Q: The target is a transcription factor zinc-finger domain-containing protein from Pirellulaceae.

Target sequence: MIPEHSIDYCPICGGGLCGIRICGIDTNAPHGLVVCDECEAIWLSPSITAPHQYPDSSNAACPICLAPLWGDQSRWATYEDCVVLGWEHAIDPELDHVNES

Starting antibody Fv, numbered sequentially along each chain: VH: EVQLQESGPSLVKPSQTLSLTCSVTGDSIANKYWSWIRKFPGNKLEYMGYIFDEQFIYYHPSLKSRISITRDTSKNQYYLQLNSVTTEDTATYYCASESLDVWGAGTTVTVSS VL: DIVLTQSPATLSVTPGDSVSLSCRASQSVMKALHWYQQKSHESPRLLIKYASTLQSGIPSRFSGSGSGTDFTLSINSVETEDFGMYFCQQSHEEPYTFGGGTKLEIK

Predicted complex (target, then binder):
């Protein structure tokens, strides 16, 4: 449950990774989010100094499509997902991880 | 280099609608947040709201009943509309980029009879 | 709404003095606290993002510290161009709010 590709450490909480997620998997409208893996701040683009929002603690949902944020229609983005999103240039490769769970 | 410039009337009568335009050059407004802020006499700043796109718009709760923020990506502009103004809406209005790191020059709007 | 209280309201100093400006939040904003300078007849200028990150082009005599509710902007050896208004602003939760400002003026 660690982001595979991240922008930076979270500027809000200081400790989390702001990882790229892809949501709407297997739909006709896949889309990207950036999510801090500790404080769960959400950005709609790789600009993590932009306005952010937090998911509802009782019903965490993607702000774009309203599907469950951590559900089976979303994942931590692979590199290929980042290319599809056009966000591959925002990745800090020093923060890359491989998830095997 | 990103630049923002506000335009619109400098004088509006009470009960009318204040309409302002922010023209953005040096970057596309698509897929980024764009803000409106105002500064009242006496140096009090108020964050009025932002637009990311037609789905993601934020308005300050005290303004929500009379504010509208819209955009036109083909003109690279975004807009503020404030209905039913009173003299308490007299302020300098700024547009600003998504991290509030680039601001327009500001436009002073006086609401007076 | 998160209230940001800045103190002092006015700070009178001689160029070369070192100063600290305070911003206190009514509840935690974590590190989502930003500092701006505004001189007469100018737009606000971002100095510090996220409590302590100095922005490009801002002199290194400016620094920020704090987390949670208590934040400080420090100016080491004030220069004549530093006089003006200083505001803090939080972006942790909506509505985003500004402090009332500190006026830095020549003694």

A: All structures here are modeled, so every effect on binding is a prediction rather than a measurement.

Q: What does light-chain H92F do in the first round?

A: It is predicted to strengthen binding and becomes the template. In CDR-L3, His92 packs against and hydrogen-bonds to target Tyr54, while its backbone bonds to target His52. Phe92 bonds to both through its backbone and packs against target Ile12. That hydrophobic contact may outweigh the hydrogen bonds lost from heavy-chain Ser99 to target Thr49 and from light-chain Ser91 to target His52.

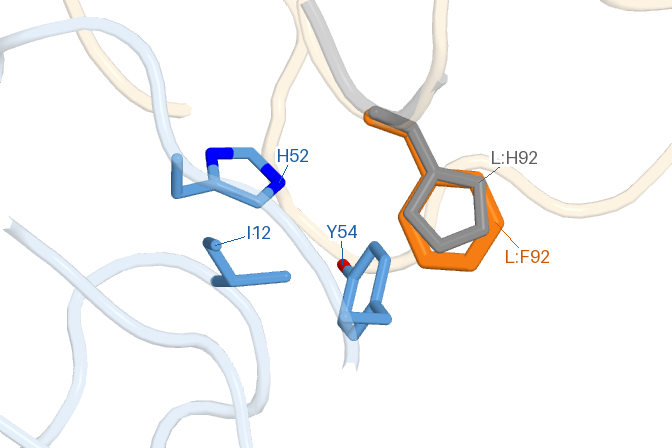
Light-chain H92F beside target Ile12, His52 and Tyr54, with the old side chain gray, the new one orange and target residues blue. Throughout, dashed lines are the polar contacts of just the one model drawn; some don't hold up in repeat predictions, and the text doesn't count them.

Q: What about heavy-chain Y33F?

A: This comes out ahead in the prediction and is carried forward. The CDR-H1 ring still rests on target Ala50 and Pro51, and now also meets target Leu44. Removing the hydroxyl probably suits this nonpolar patch.

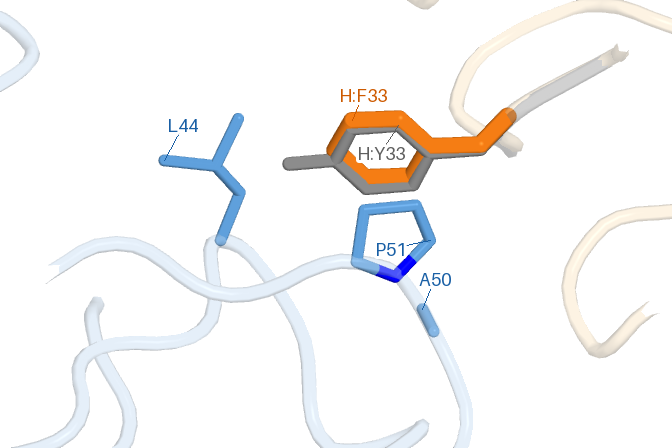
Heavy-chain Y33F with target Leu44, Ala50 and Pro51.

Q: How does heavy-chain E98I + light-chain M30I fare?

A: The pair is predicted to be strongly deleterious and is dropped. In the template, Glu98 in CDR-H3 hydrogen-bonds to target Ser47 and packs on target Ala50, while Met30 in CDR-L1 lies against target Ile12 and Cys13. The variant has no reliable docked structure. Isoleucine cannot supply glutamate's hydrogen bond and is less flexible than methionine, but either substitution could be responsible.

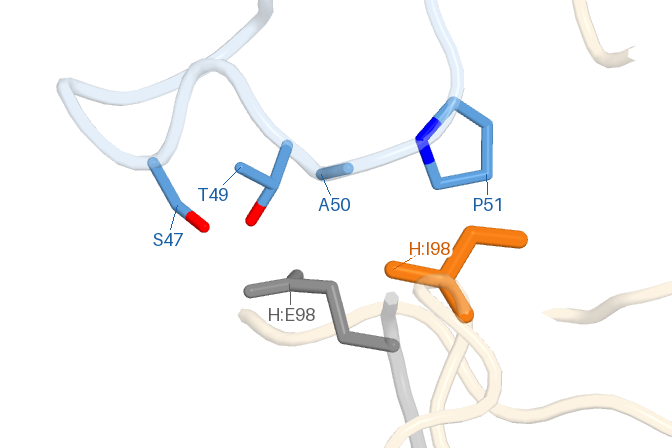
Heavy-chain E98I, laid onto the earlier design's pose, with target Ser47, Thr49, Ala50 and Pro51.

Q: And heavy-chain D53N?

A: It is predicted to be neutral, so the template stays. Neither side chain at this CDR-H2 position makes lasting contact with the target, which may be why removing the charge matters little.

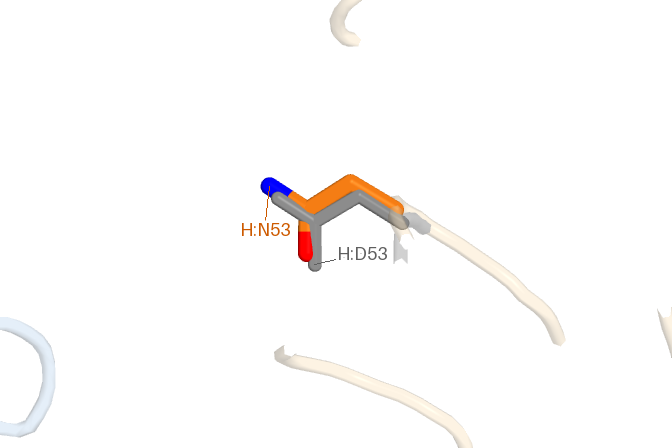
Heavy-chain D53N, with no target residue near enough to be drawn.

Q: What happens with light-chain Y50Q + Y96F?

A: The pair falls far behind in the prediction and is discarded. Tyr50 in CDR-L2 normally packs against target Pro11 and Thr49, and Tyr96 in CDR-L3 against target Pro51. The variant cannot be placed with confidence. Losing the ring at 50 is a plausible cause, though this round cannot separate the substitutions.

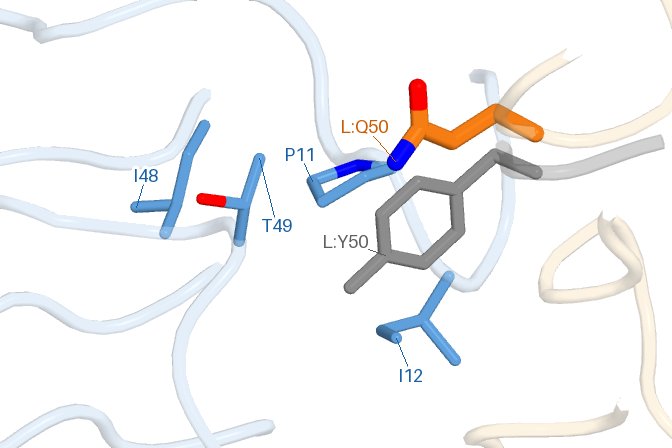
Light-chain Y50Q with target Pro11, Ile12, Ile48 and Thr49.

Q: How about light-chain M30F?

A: It is predicted to diminish binding sharply, and Met30 stays. Phenylalanine keeps the contact with target Ile12 but loses target Cys13, and light-chain Phe92 loses its backbone bond to target Tyr54. A rigid ring may fit poorly where methionine can bend.

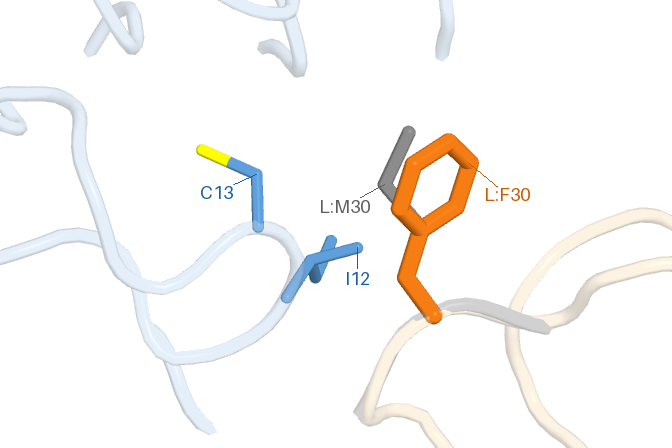
Light-chain M30F with target Ile12 and Cys13.

Q: What does light-chain Y50M do?

A: It is predicted to weaken binding greatly and is not kept. With the tyrosine that covers target Pro11 and Thr49 replaced, the model finds no trustworthy binding arrangement. Hydrophobicity alone seems insufficient here.

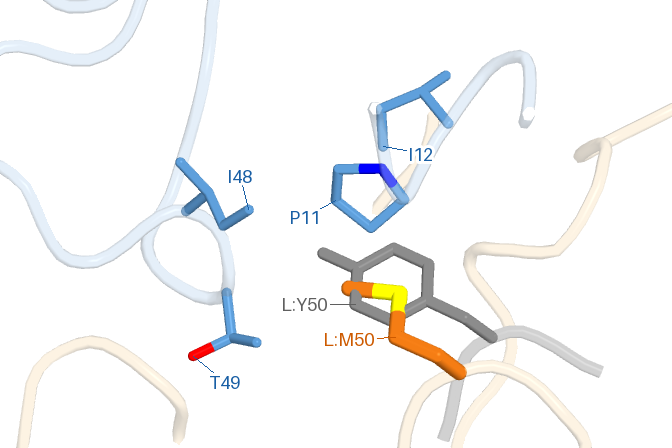
Light-chain Y50M with target Pro11, Ile12, Ile48 and Thr49.

Q: And light-chain F92N?

A: This comes out behind in the prediction, so Phe92 remains. Asparagine keeps the backbone bond to target His52, and both packs against and hydrogen-bonds to target Tyr54, much as histidine does. It also misses target Ile12, which suggests that nonpolar contact is the more valuable one.

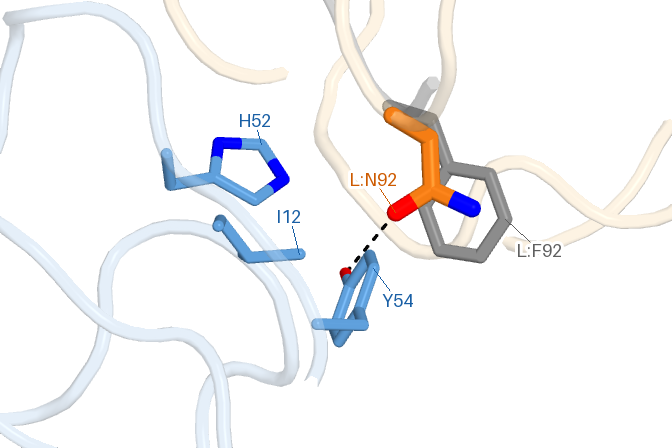
Light-chain F92N with target Ile12, His52 and Tyr54.

Q: What is the effect of light-chain K31Y?

A: The prediction is neutral, and Lys31 is retained. Either residue at this CDR-L1 position forms a backbone-to-backbone hydrogen bond with target Ile12. Tyrosine adds packing on target Ile12, Cys13 and Gly14, while light-chain Tyr96 loses target Pro51. The gain and loss may cancel.

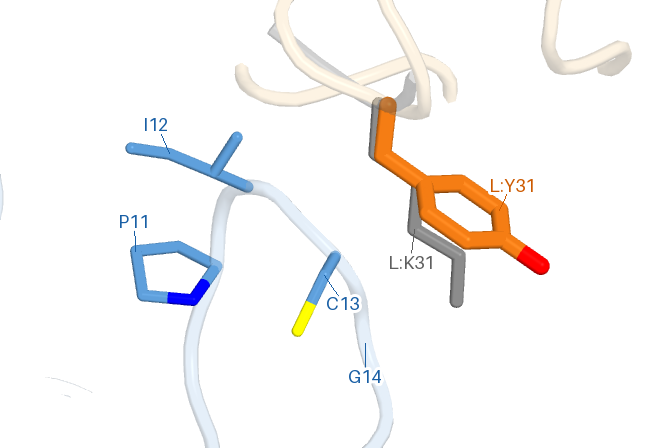
Light-chain K31Y with target Pro11, Ile12, Cys13 and Gly14.

Q: How does light-chain F92L compare?

A: It is predicted to be deleterious and is set aside. Leucine preserves the backbone bond to target His52, but neither the bond to target Tyr54 nor the packing on target Ile12. Although hydrophobic, it apparently lacks phenylalanine's reach and flat face.

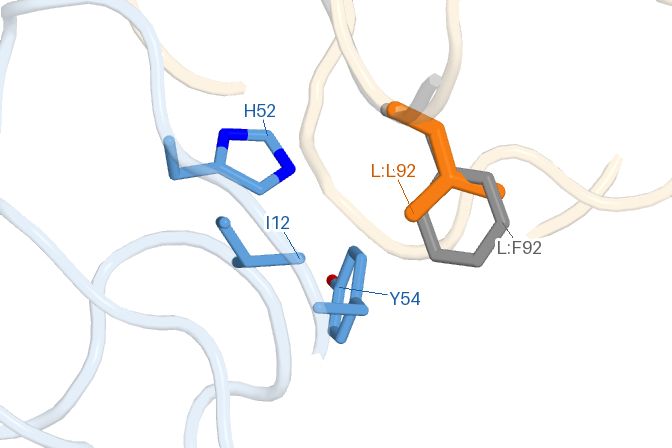
Light-chain F92L with target Ile12, His52 and Tyr54.

Q: What about heavy-chain S99T?

A: Binding is predicted to weaken, so serine stays. Both residues sit against target Thr49 from CDR-H3, and the contacts do not explain the difference.

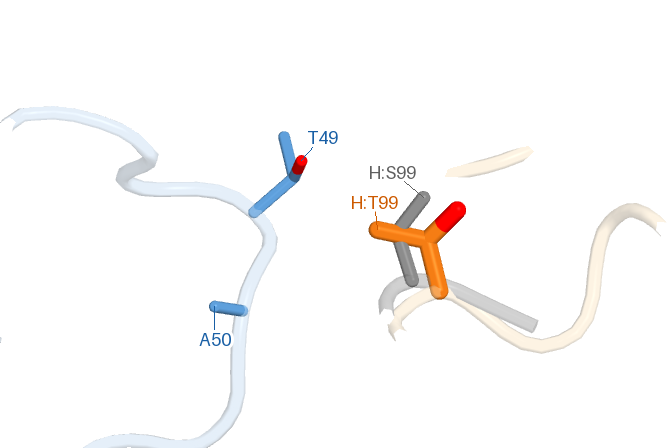
Heavy-chain S99T with target Thr49 and Ala50.

Q: And light-chain Q55D + E94Q?

A: Together they are predicted to boost binding, and both enter the template. Position 55 in CDR-L2 has no stable target contact before or after. Glu94 in CDR-L3 only grazes target His52, Gln94 makes no persistent contact, and light-chain Tyr96 loses its packing on target Pro51. These contacts do not account for the gain, and neither substitution can be credited alone.

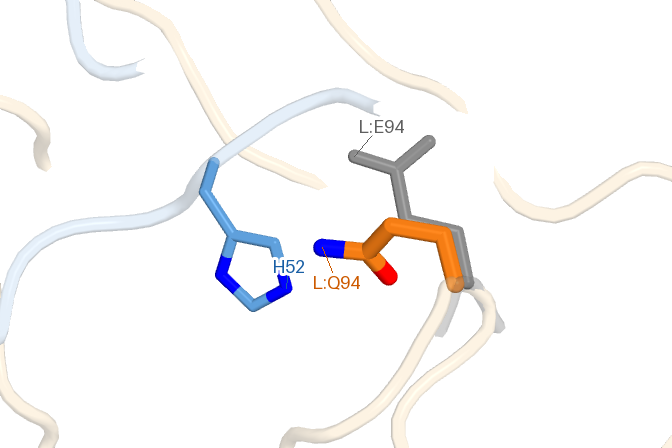
Light-chain E94Q with target His52.

Q: What comes of light-chain Y50S?

A: It is predicted to diminish binding and is rejected. Serine just brushes target Pro11 and loses target Thr49, presumably because it is too small to replace the ring. New packing between light-chain Ala32 and target Ile12 does not make up the difference.

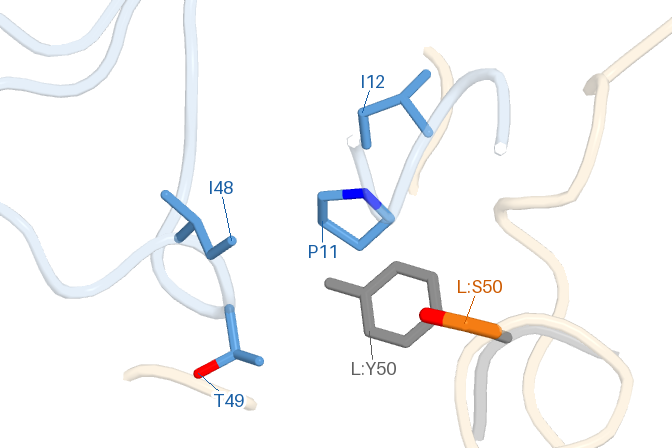
Light-chain Y50S with target Pro11, Ile12, Ile48 and Thr49.

Q: And light-chain Y50F?

A: Predicted binding is essentially unchanged, and the template keeps tyrosine. Phenylalanine covers target Pro11 and Thr49 just as tyrosine does. Alongside the methionine and serine results, this suggests that the aromatic ring matters and the hydroxyl is dispensable.

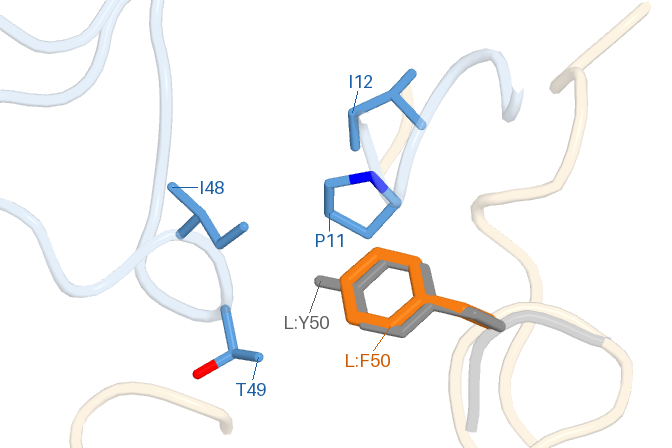
Light-chain Y50F with target Pro11, Ile12, Ile48 and Thr49.

Q: How does light-chain K31R + F92P do?

A: It lands far behind in the prediction, and neither substitution is kept. Arg31 preserves the backbone bond with target Ile12. Pro92 still bonds to target His52 but loses the packing on target Ile12 and, having no backbone NH to donate, plausibly cannot bond to target Tyr54, a contact that also disappears. Light-chain Ala32 picks up target Ile12. Proline is the likelier cause, though the pair leaves that unproven.

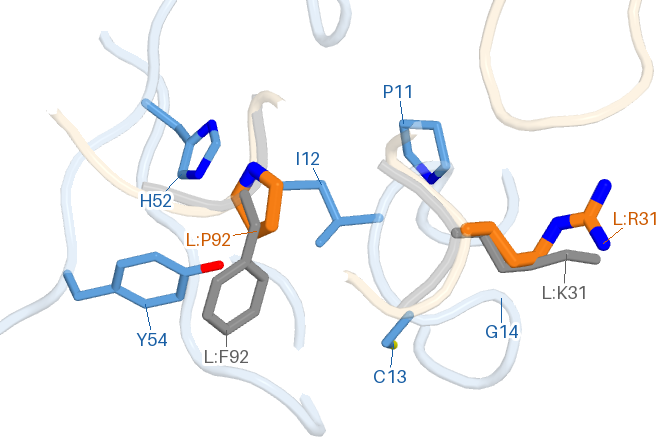
Light-chain K31R + F92P with target Pro11, Ile12, Cys13, Gly14, His52 and Tyr54.

Q: What does heavy-chain F56Y do?

A: It is predicted to weaken binding, so Phe56 stays. In CDR-H2, phenylalanine packs against target Leu44, Pro63 and Ile64. Tyrosine keeps only Leu44 of these and gains a hydrogen bond to target Gln53. Heavy-chain Gln55 also loses its bond to the target Ile64 backbone, while light-chain Ala32 gains target Ile12. The hydroxyl may draw the ring away from a better hydrophobic seat.

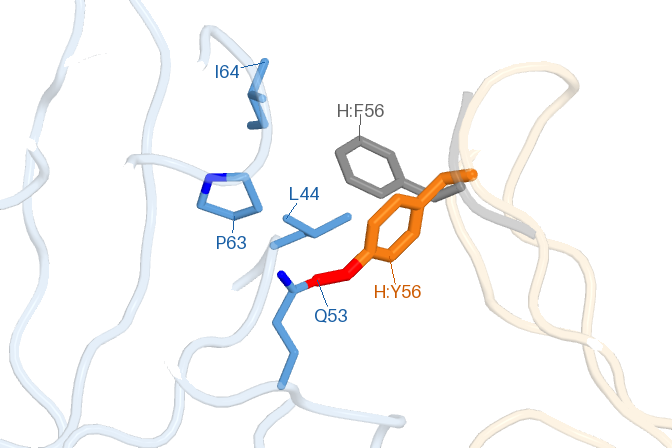
Heavy-chain F56Y with target Leu44, Gln53, Pro63 and Ile64.

Q: And heavy-chain F33Y + Q55E?

A: The pair is predicted to be deleterious and is not adopted. Tyr33 keeps target Ala50 and Pro51 but gives up target Leu44, reversing the second round. Glu55 in CDR-H2 loses the bond to the target Ile64 backbone, perhaps because a carboxylate cannot donate a hydrogen bond as glutamine can. Light-chain Ala32 again meets target Ile12. Either substitution could contribute to the decline.

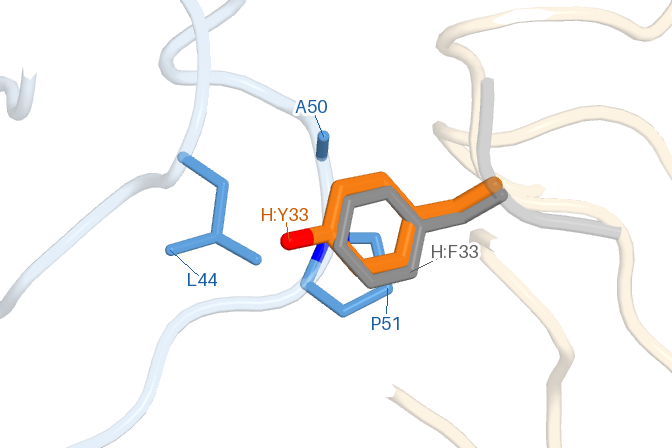
Heavy-chain F33Y with target Leu44, Ala50 and Pro51.

Q: Which design is best overall?

A: It is the template carrying heavy-chain Y33F and light-chain Q55D + H92F + E94Q. It comes out far ahead of the start in the prediction, with a confidently modeled interface.

Final sequence: VH: EVQLQESGPSLVKPSQTLSLTCSVTGDSIANKFWSWIRKFPGNKLEYMGYIFDEQFIYYHPSLKSRISITRDTSKNQYYLQLNSVTTEDTATYYCASESLDVWGAGTTVTVSS VL: DIVLTQSPATLSVTPGDSVSLSCRASQSVMKALHWYQQKSHESPRLLIKYASTLDSGIPSRFSGSGSGTDFTLSINSVETEDFGMYFCQQSFEQPYTFGGGTKLEIK

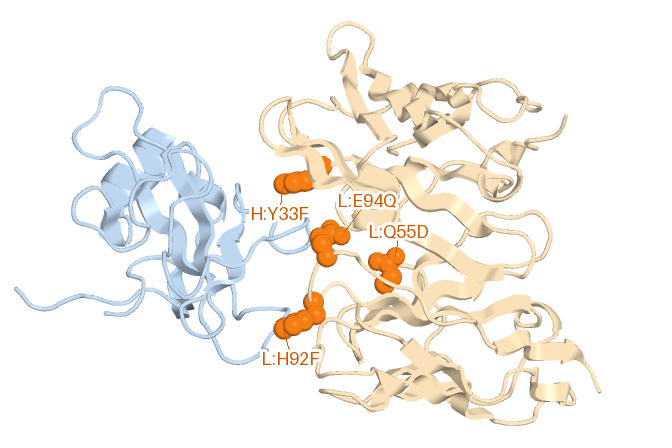
The whole final complex, with the target pale blue, the binder pale orange and side chains that differ from the start as orange spheres.

Q: What does this target want from a binder?

A: The predictions favor aromatic rings against nonpolar patches on the target's loops. Phenylalanine suits heavy-chain 33 and 56, around target Leu44, and light-chain 92, against target Ile12. Light-chain 50 takes tyrosine or phenylalanine over target Pro11 and Thr49, and light-chain 30 prefers flexible methionine beside target Ile12 and Cys13. Heavy-chain Tyr50 and Phe52, never varied, add packing on target Pro51 and Leu44 respectively.

Among polar contacts, the favored design keeps heavy-chain Gln55 at the target Ile64 backbone, Glu98 at target Ser47 and Ser99 at target Thr49, though only Ser99 is varied alone. Light-chain 31 bonds through its backbone and accepts lysine or tyrosine. Light-chain Asp55 and Gln94 are favored as a pair, for unclear reasons.

The predictions argue against nonaromatic residues at light-chain 50 or 92, a ring at light-chain 30, threonine at heavy-chain 99, and hydroxyls on the rings at heavy-chain 33 and 56.